# Side-chain edits at a modelled nanobody–methyltransferase interface

The target was an isoprenylcysteine carboxylmethyltransferase family protein from Gammaproteobacteria.

Target sequence: MDTGTGPVYLAMFAVWCYWLGVAVMGLRARLQGTRNAGLLPGQVLEKLMWIAWVPVIAGWILFPWFTLSLDDVPWQLPPVVLEGIFWPGLRWLAAAAAWLCFAATIFCWRWMGTNWRVAVTPDAPGELITGGPFSRVRHPIYALSITMIWCTSVAAPSWPLLVAALMHTILMNLKARNEEQWMLQAHGQAYSDYQRGTNRFLPFRAIR

Starting nanobody, numbered sequentially along the chain: EVQLVESGGGLVQAGGSLRLSCVASGIDISLNLLAWYRQPPGNERDWVATILLFLTDYADSVKGRFTVSRDNAKNTLYLQMNSLEPEDTATYYCWDNDNVIWGQGTLVTVSS

Backbone model:
Amino acid sequence: MDTGTGPVYLAMFAVWCYWLGVAVMGLRARLQGTRNAGLLPGQVLEKLMWIAWVPVIAGWILFPWFTLSLDDVPWQLPPVVLEGIFWPGLRWLAAAAAWLCFAATIFCWRWMGTNWRVAVTPDAPGELITGGPFSRVRHPIYALSITMIWCTSVAAPSWPLLVAALMHTILMNLKARNEEQWMLQAHGQAYSDYQRGTNRFLPFRAIR
Amino acid sequence: EVQLVESGGGLVQAGGSLRLSCVASGIDISLNLLAWYRQPPGNERDWVATILLFLTDYADSVKGRFTVSRDNAKNTLYLQMNSLEPEDTATYYCWDNDNVIWGQGTLVTVSS
Repeated sequence: MDTGTGPVYLAMFAVWCYWLGVAVMGLRARLQGTRNAGLLPGQVLEKLMWIAWVPVIAGWILFPWFTLSLDDVPWQLPPVVLEGIFWPGLRWLAAAAAWLCFAATIFCWRWMGTNWRVAVTPDAPGELITGGPFSRVRHPIYALSITMIWCTSVAAPSWPLLVAALMHTILMNLKARNEEQWMLQAHGQAYSDYQRGTNRFLPFRAIR
Repeated sequence: EVQLVESGGGLVQAGGSLRLSCVASGIDISLNLLAWYRQPPGNERDWVATILLFLTDYADSVKGRFTVSRDNAKNTLYLQMNSLEPEDTATYYCWDNDNVIWGQGTLVTVSS
């Protein structure tokens, strides 16, 4: 077995399982009626982020497969970079880390449970979710997805996947900020107090 | 000290225009999500407009009449309010989402 392909297979399967999981969670939310008008329709910022984000996700899912399936592709990294920076041990570790990110994401999904619709219901806002993984960071799922795409990019290194990782990082930062604005509208001071006590993506105490 | 200071509020007749300014001190706001909110008398604070990088978004009630902008050289957020209506009467606040801080507010009164 080629040690260069092993990490790619492991990471690719993690990514495919992850996005299947996202689709399942999206369907579950729609069946529970947790969509809100401010999240989906009519938001220029949301539409622009989605237009940019879909190609990034498509690349994240597909380019590990293209790396395995195609020979002599123009988007390969130089051999010196591949041999120096992306050595096999690091790539295996990154692939394993991608699976840990997926497992942690499932834990976050379970922690959110039946609270999906509460965070986006302006007329009758429910409780703000601040416990468990949310006590450390405001956006643990986004943080895990950022970590996961970078792990994928290390496990299956290529120019398109590195670009996708950068773009995903930028877009998750923008989506997190937009979501925080809507949470502030829904929860007022309670949410702003939560913001002051947590960081967006990193589990370290905010220095203010 | 990080703070936001609004100015430019006042009394204006319906159909008139005002430009609000929010000057930030102690922080660079160029990459932050900044927003304007307003609190009508006796009511809760409502979102008005948001700017993040080059992207802007507006509440339906002000779309087409209000314009949010940012001058990074002056570290200032602006809200240009045109075609003002009496329903726009409120205390207007600027908000920096990244530093989690409000300005003190500036009162806008639109008379009939």

All structures and binding effects described here were computed, and only experiments could confirm them.

## 1. Positions 31, 33 and 97

The first variant combined p.Leu31Phe, p.Leu33Ala and p.Asn97Leu. In the binder's CDR1, Leu31 had grazed target Arg177 and Leu33 had rested against it, while Asn97 in CDR3 had hydrogen-bonded to target Glu180 and Gln195. The variant greatly underperformed the starting design in silico and could not be placed reliably. Leucine cannot form those side-chain bonds, but no edit could be blamed individually.

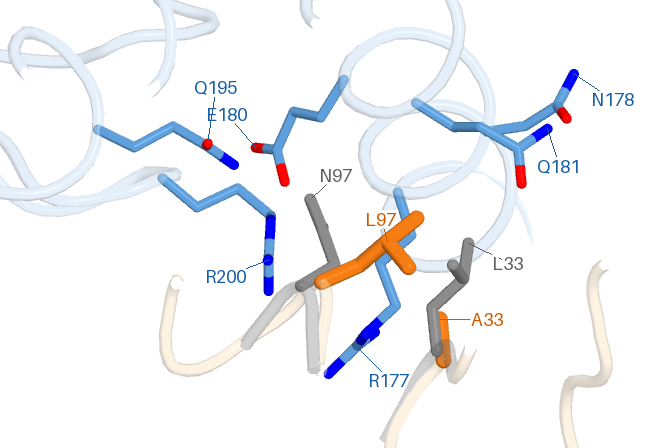
Edits p.Asn97Leu and p.Leu33Ala, overlaid on the earlier pose near target Arg177, Glu180 and Gln195, with old side chains gray, new ones orange and target residues blue. These views use one predicted model apiece and draw its polar contacts as dashes; the text goes by what most predictions agree on, which may be fewer bonds.

## 2. Position 97

The edit p.Asn97Pro replaced the same partner of target Glu180 and Gln195. It was expected to hurt severely, and the binding mode became uncertain. Proline removes the amide and constrains the backbone, either of which might have disrupted CDR3.

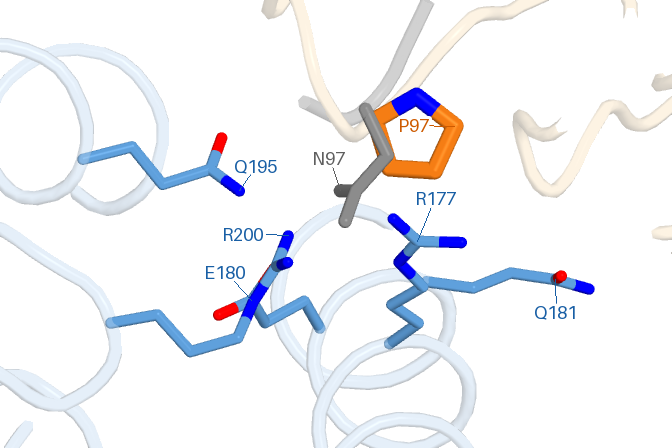
Edit p.Asn97Pro beside target Glu180, Gln181 and Gln195.

## 3. Positions 33, 52 and 55

This variant carried p.Leu33Val, p.Leu52Phe and p.Leu55Met. Leu33 had contacted target Arg177; in CDR2, Leu52 had lain against target Leu174 and Arg177, and Leu55 against target Leu45. In silico it underperformed the incumbent by a wide margin, without a dependable pose. All the replacements were nonpolar, suggesting that shape mattered at one or more of these sites.

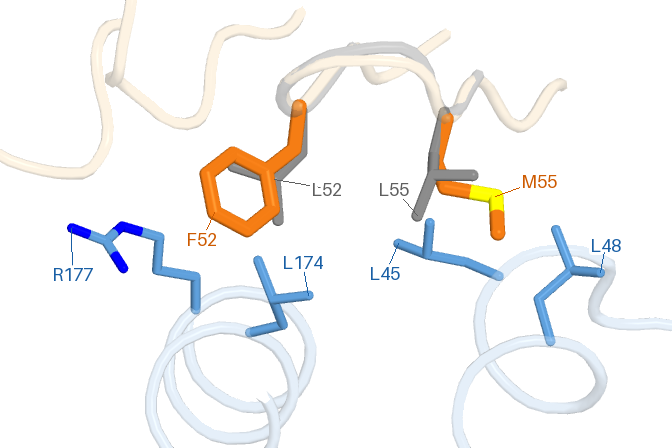
Edits p.Leu52Phe and p.Leu55Met, overlaid on the earlier pose near target Leu45, Leu174 and Arg177.

## 4. Position 100

Before p.Val100His, the CDR3 valine had nestled against target Ser192, Gln195 and Arg196, its backbone hydrogen-bonding to Arg196. The edit was expected to hurt greatly. No trustworthy complex emerged, perhaps because the larger, polar ring fitted poorly where a compact side chain had sat.

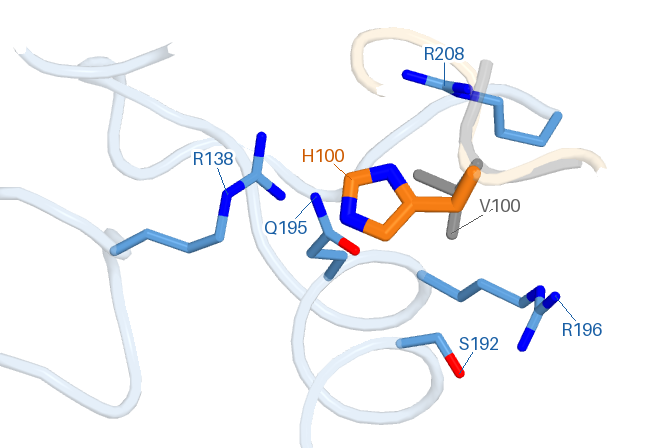
Edit p.Val100His, overlaid on the earlier pose near target Ser192, Gln195 and Arg196.

## 5. Position 33

With p.Leu33Asp, an acid replaced the leucine lying against target Arg177. The variant underperformed in silico, and its placement was unresolved. Despite the opposite charges, this position may have been better served by nonpolar contact with the arginine's aliphatic stem.

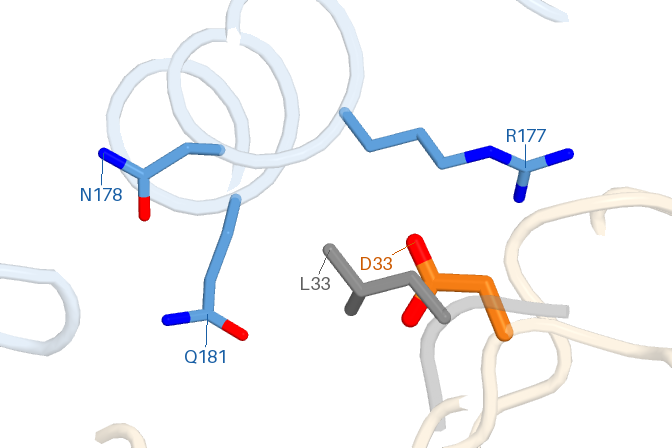
Edit p.Leu33Asp beside target Arg177, Asn178 and Gln181.

## 6. Position 98

The edit p.Asp98Gln altered a CDR3 residue that had formed salt bridges with target Arg177 and Arg200 and a backbone hydrogen bond with target Arg208. It was expected to hurt substantially and left the docking uncertain. Glutamine is polar but neutral, so the lost charge pairing was the likely cause.

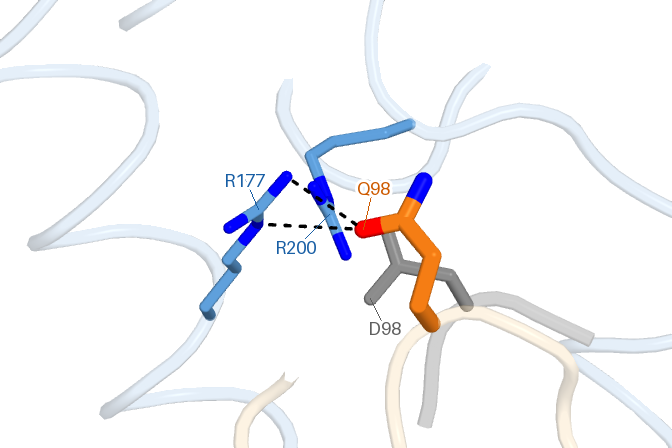
Edit p.Asp98Gln beside target Arg177 and Arg200.

## 7. Positions 31, 33 and 50

Here p.Leu31Phe and p.Leu33Pro replaced the CDR1 leucines beside target Arg177, and p.Thr50Gln replaced a CDR2 threonine that had touched and hydrogen-bonded to target Gln181. The variant outperformed the starting design in silico and became the incumbent.

Phe31 made no persistent contact, Pro33 met target Arg177 and Gln181, and Gln50 leaned on Gln181 while hydrogen-bonding to target Gln185. Binder Tyr37 gained a bond to the Gln185 backbone, and binder Leu52 reached target Leu45 and Asn178. Binder Val100 lost its contact with target Ser192 and its bond to Arg196. Glutamine's reach and proline's rigidity may have reseated the nanobody, although their contributions were not separated.

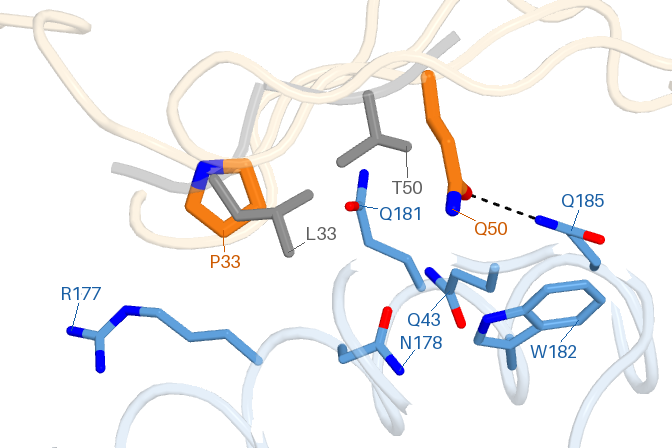
Edits p.Thr50Gln and p.Leu33Pro beside target Arg177, Gln181 and Gln185.

## 8. Position 34

The edit p.Leu34Pro changed a CDR1 residue whose backbone had hydrogen-bonded to target Gln181. This variant underperformed the incumbent in silico.

Pro34 had no lasting target contact. Binder Pro33 traded its packing for a backbone bond to target Arg177, while at target Gln185 the bond from binder Tyr37 gave way to bonds from binder Asp46 and Trp47. Proline lacks a backbone NH, which plausibly explained the lost Gln181 bond and the rearrangement.

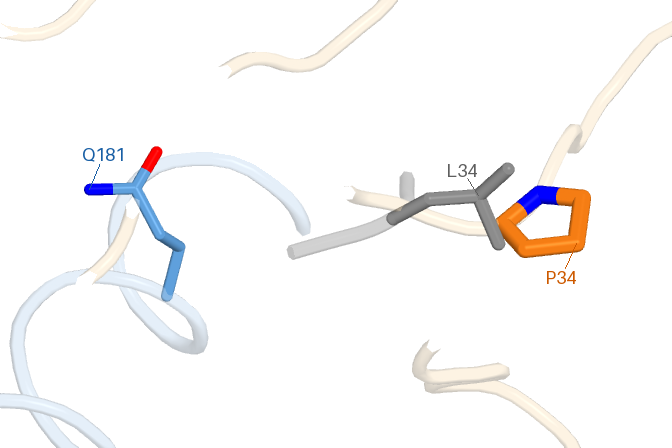
Edit p.Leu34Pro beside target Gln181.

## 9. Position 97

In the incumbent, the asparagine replaced by p.Asn97Ile had bonded to target Glu180 and Gln195 and touched Gln181. The edit was expected to hurt badly, and no credible pose was found. Like leucine and proline, isoleucine has no side-chain hydrogen-bonding group, which pointed to a need for the amide.

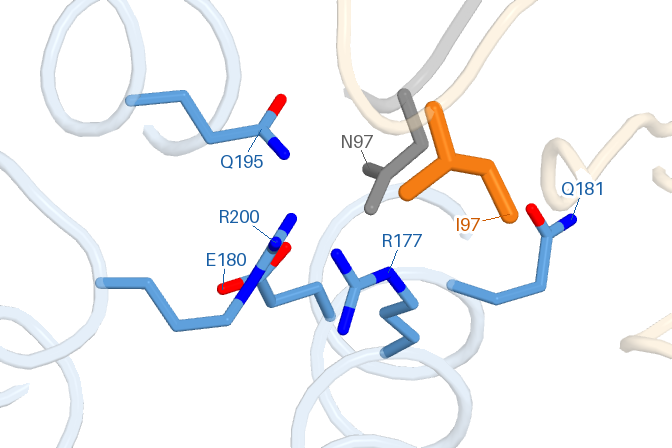
Edit p.Asn97Ile beside target Glu180, Gln181 and Gln195.

## 10. Position 52

The edit p.Leu52Tyr enlarged a CDR2 residue that by then lay against target Leu45 and Asn178. It was expected to help, and the variant became the incumbent.

Tyr52 kept those contacts, added target Leu174 and Arg177, and hydrogen-bonded to the Leu174 backbone. Binder Gln50 no longer touched target Gln181, and binder Asp98 moved away from the like-charged target Glu180. The ring probably covered more surface while its hydroxyl anchored it. Phenylalanine had been tried only alongside other edits, so the hydroxyl's role remained an inference.

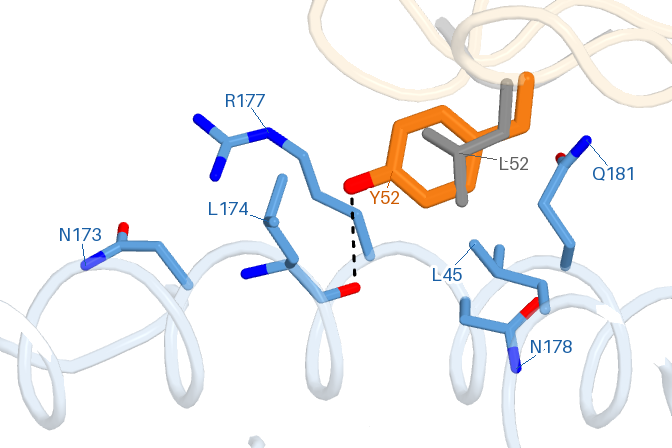
Edit p.Leu52Tyr beside target Leu45, Leu174, Arg177 and Asn178.

## 11. Position 50

The reversion p.Gln50Thr removed the glutamine bonded to target Gln185. The variant underperformed heavily in silico and lacked a well-defined binding mode. Threonine had served in the starting design, but was perhaps too short for the interface as it now stood.

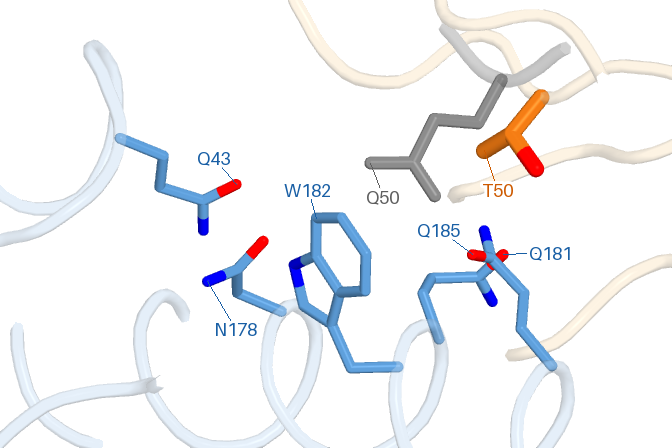
Edit p.Gln50Thr beside target Gln181, Trp182 and Gln185.

## 12. Position 51

The edit p.Ile51Tyr changed a CDR2 residue that had made no consistent target contact. The variant outperformed the incumbent in silico and replaced it.

Tyr51 only brushed target Gln181. However, binder Leu34 gained a backbone bond to Gln181, and binder Trp47 and Gln50 settled against target Trp182. Gln50 lost its bond to target Gln185, and binder Trp95 its contact with target Gln195. Tyrosine's own contact did not explain the gain, which may have come from repositioning its neighbours.

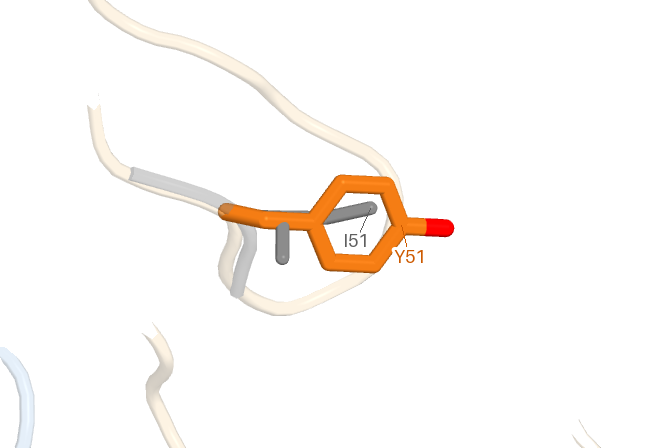
Edit p.Ile51Tyr, with no target residue near enough to be drawn.

## 13. Position 98

The aspartate replaced by p.Asp98Trp had paired with target Arg177 and Arg200, though it again lay near target Glu180. The edit was expected to hurt sharply, and the complex could not be modelled with confidence. As with glutamine, losing the salt bridges apparently outweighed any relief from repulsion.

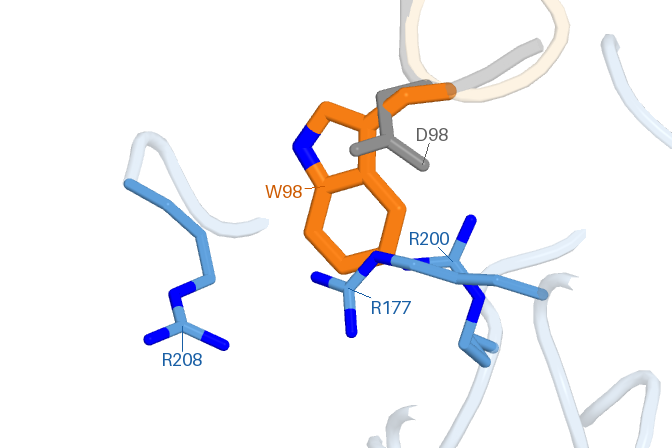
Edit p.Asp98Trp, overlaid on the earlier pose near target Arg177, Arg200 and Arg208.

## 14. Position 55

With p.Leu55Phe, a ring replaced the CDR2 leucine touching target Leu45. The variant roughly matched the incumbent in silico and was not retained. Phe55 spread across target Val44, Leu45 and Leu48, and binder Asp57 came against target Gln43. This hydrophobic patch evidently accepted a larger group, but the contacts did not explain the lack of benefit.

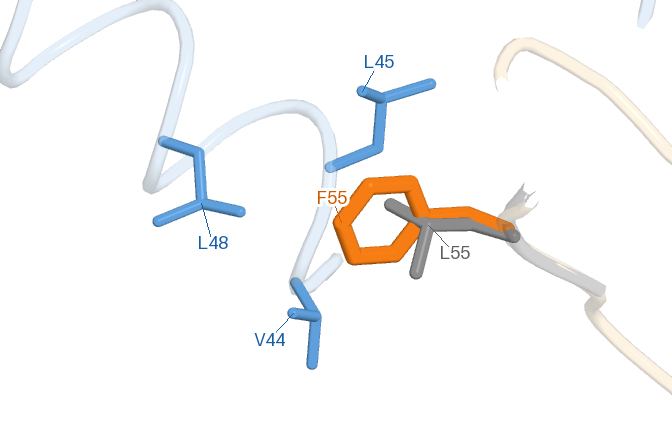
Edit p.Leu55Phe beside target Val44, Leu45 and Leu48.

## 15. Positions 95, 98 and 100

This variant combined p.Trp95Thr, p.Asp98Pro and p.Val100Leu in CDR3. Trp95 had lain against target Leu184 and Ser192, Asp98 had paired with target Arg177 and Arg200, and Val100 had touched target Gln195 and Arg196. It greatly underperformed in silico, with no reliable placement. Losing the acid may have sufficed, so the other edits could not be judged.

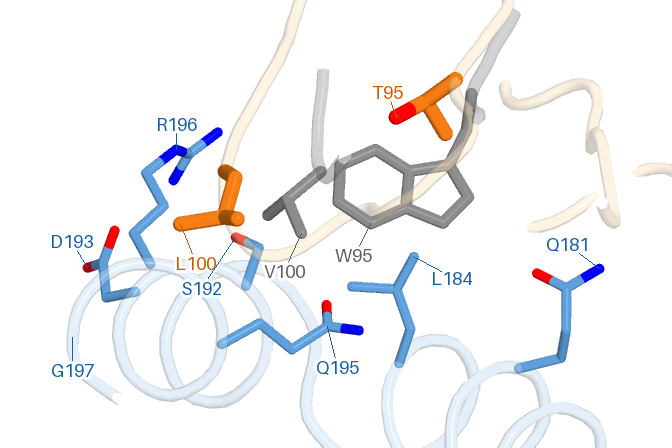
Edits p.Trp95Thr and p.Val100Leu, overlaid on the earlier pose near target Leu184, Ser192, Gln195 and Arg196.

## The final design and the target's preferences

The best design was variant 12, carrying p.Leu31Phe, p.Leu33Pro, p.Thr50Gln, p.Ile51Tyr and p.Leu52Tyr. It far outperformed the starting nanobody in silico, and its interface was predicted with confidence.

Final sequence: EVQLVESGGGLVQAGGSLRLSCVASGIDISFNPLAWYRQPPGNERDWVAQYYLFLTDYADSVKGRFTVSRDNAKNTLYLQMNSLEPEDTATYYCWDNDNVIWGQGTLVTVSS

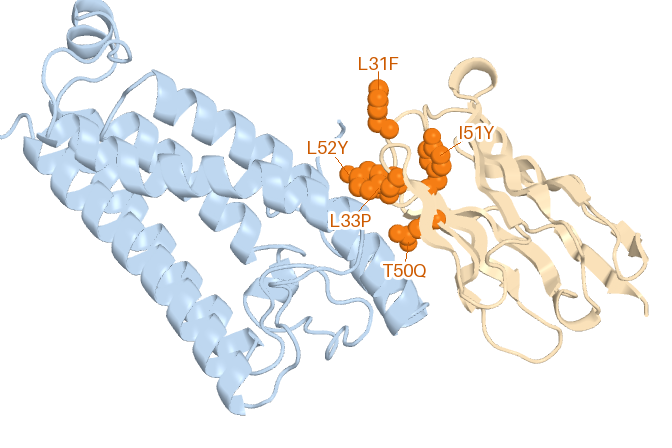
The final complex, with the target pale blue, the binder pale orange and side chains differing from the start as orange spheres.

In CDR3, the predictions favored an acid at binder position 98 facing target Arg177 and Arg200, an amide at 97 bridging target Glu180 and Gln195, and a compact nonpolar residue at 100.

In CDR2, they favored tyrosine at 52 between target Leu45 and the helix bearing Leu174, glutamine at 50 beside target Trp182, and tyrosine at 51, probably for an indirect effect. Either leucine or phenylalanine suited 55. In CDR1, Pro33 fitted against target Arg177 and Gln181, although it was never tested alone. Binder Tyr37, Trp47, Trp95 and Trp102 supplied aromatic contacts around target Trp182, Leu184 and Gln185, but their individual importance was not established.

The predictions argued against neutralising binder Asp98, making 97 nonpolar, returning 50 to threonine, or introducing aspartate at 33, proline at 34 or histidine at 100.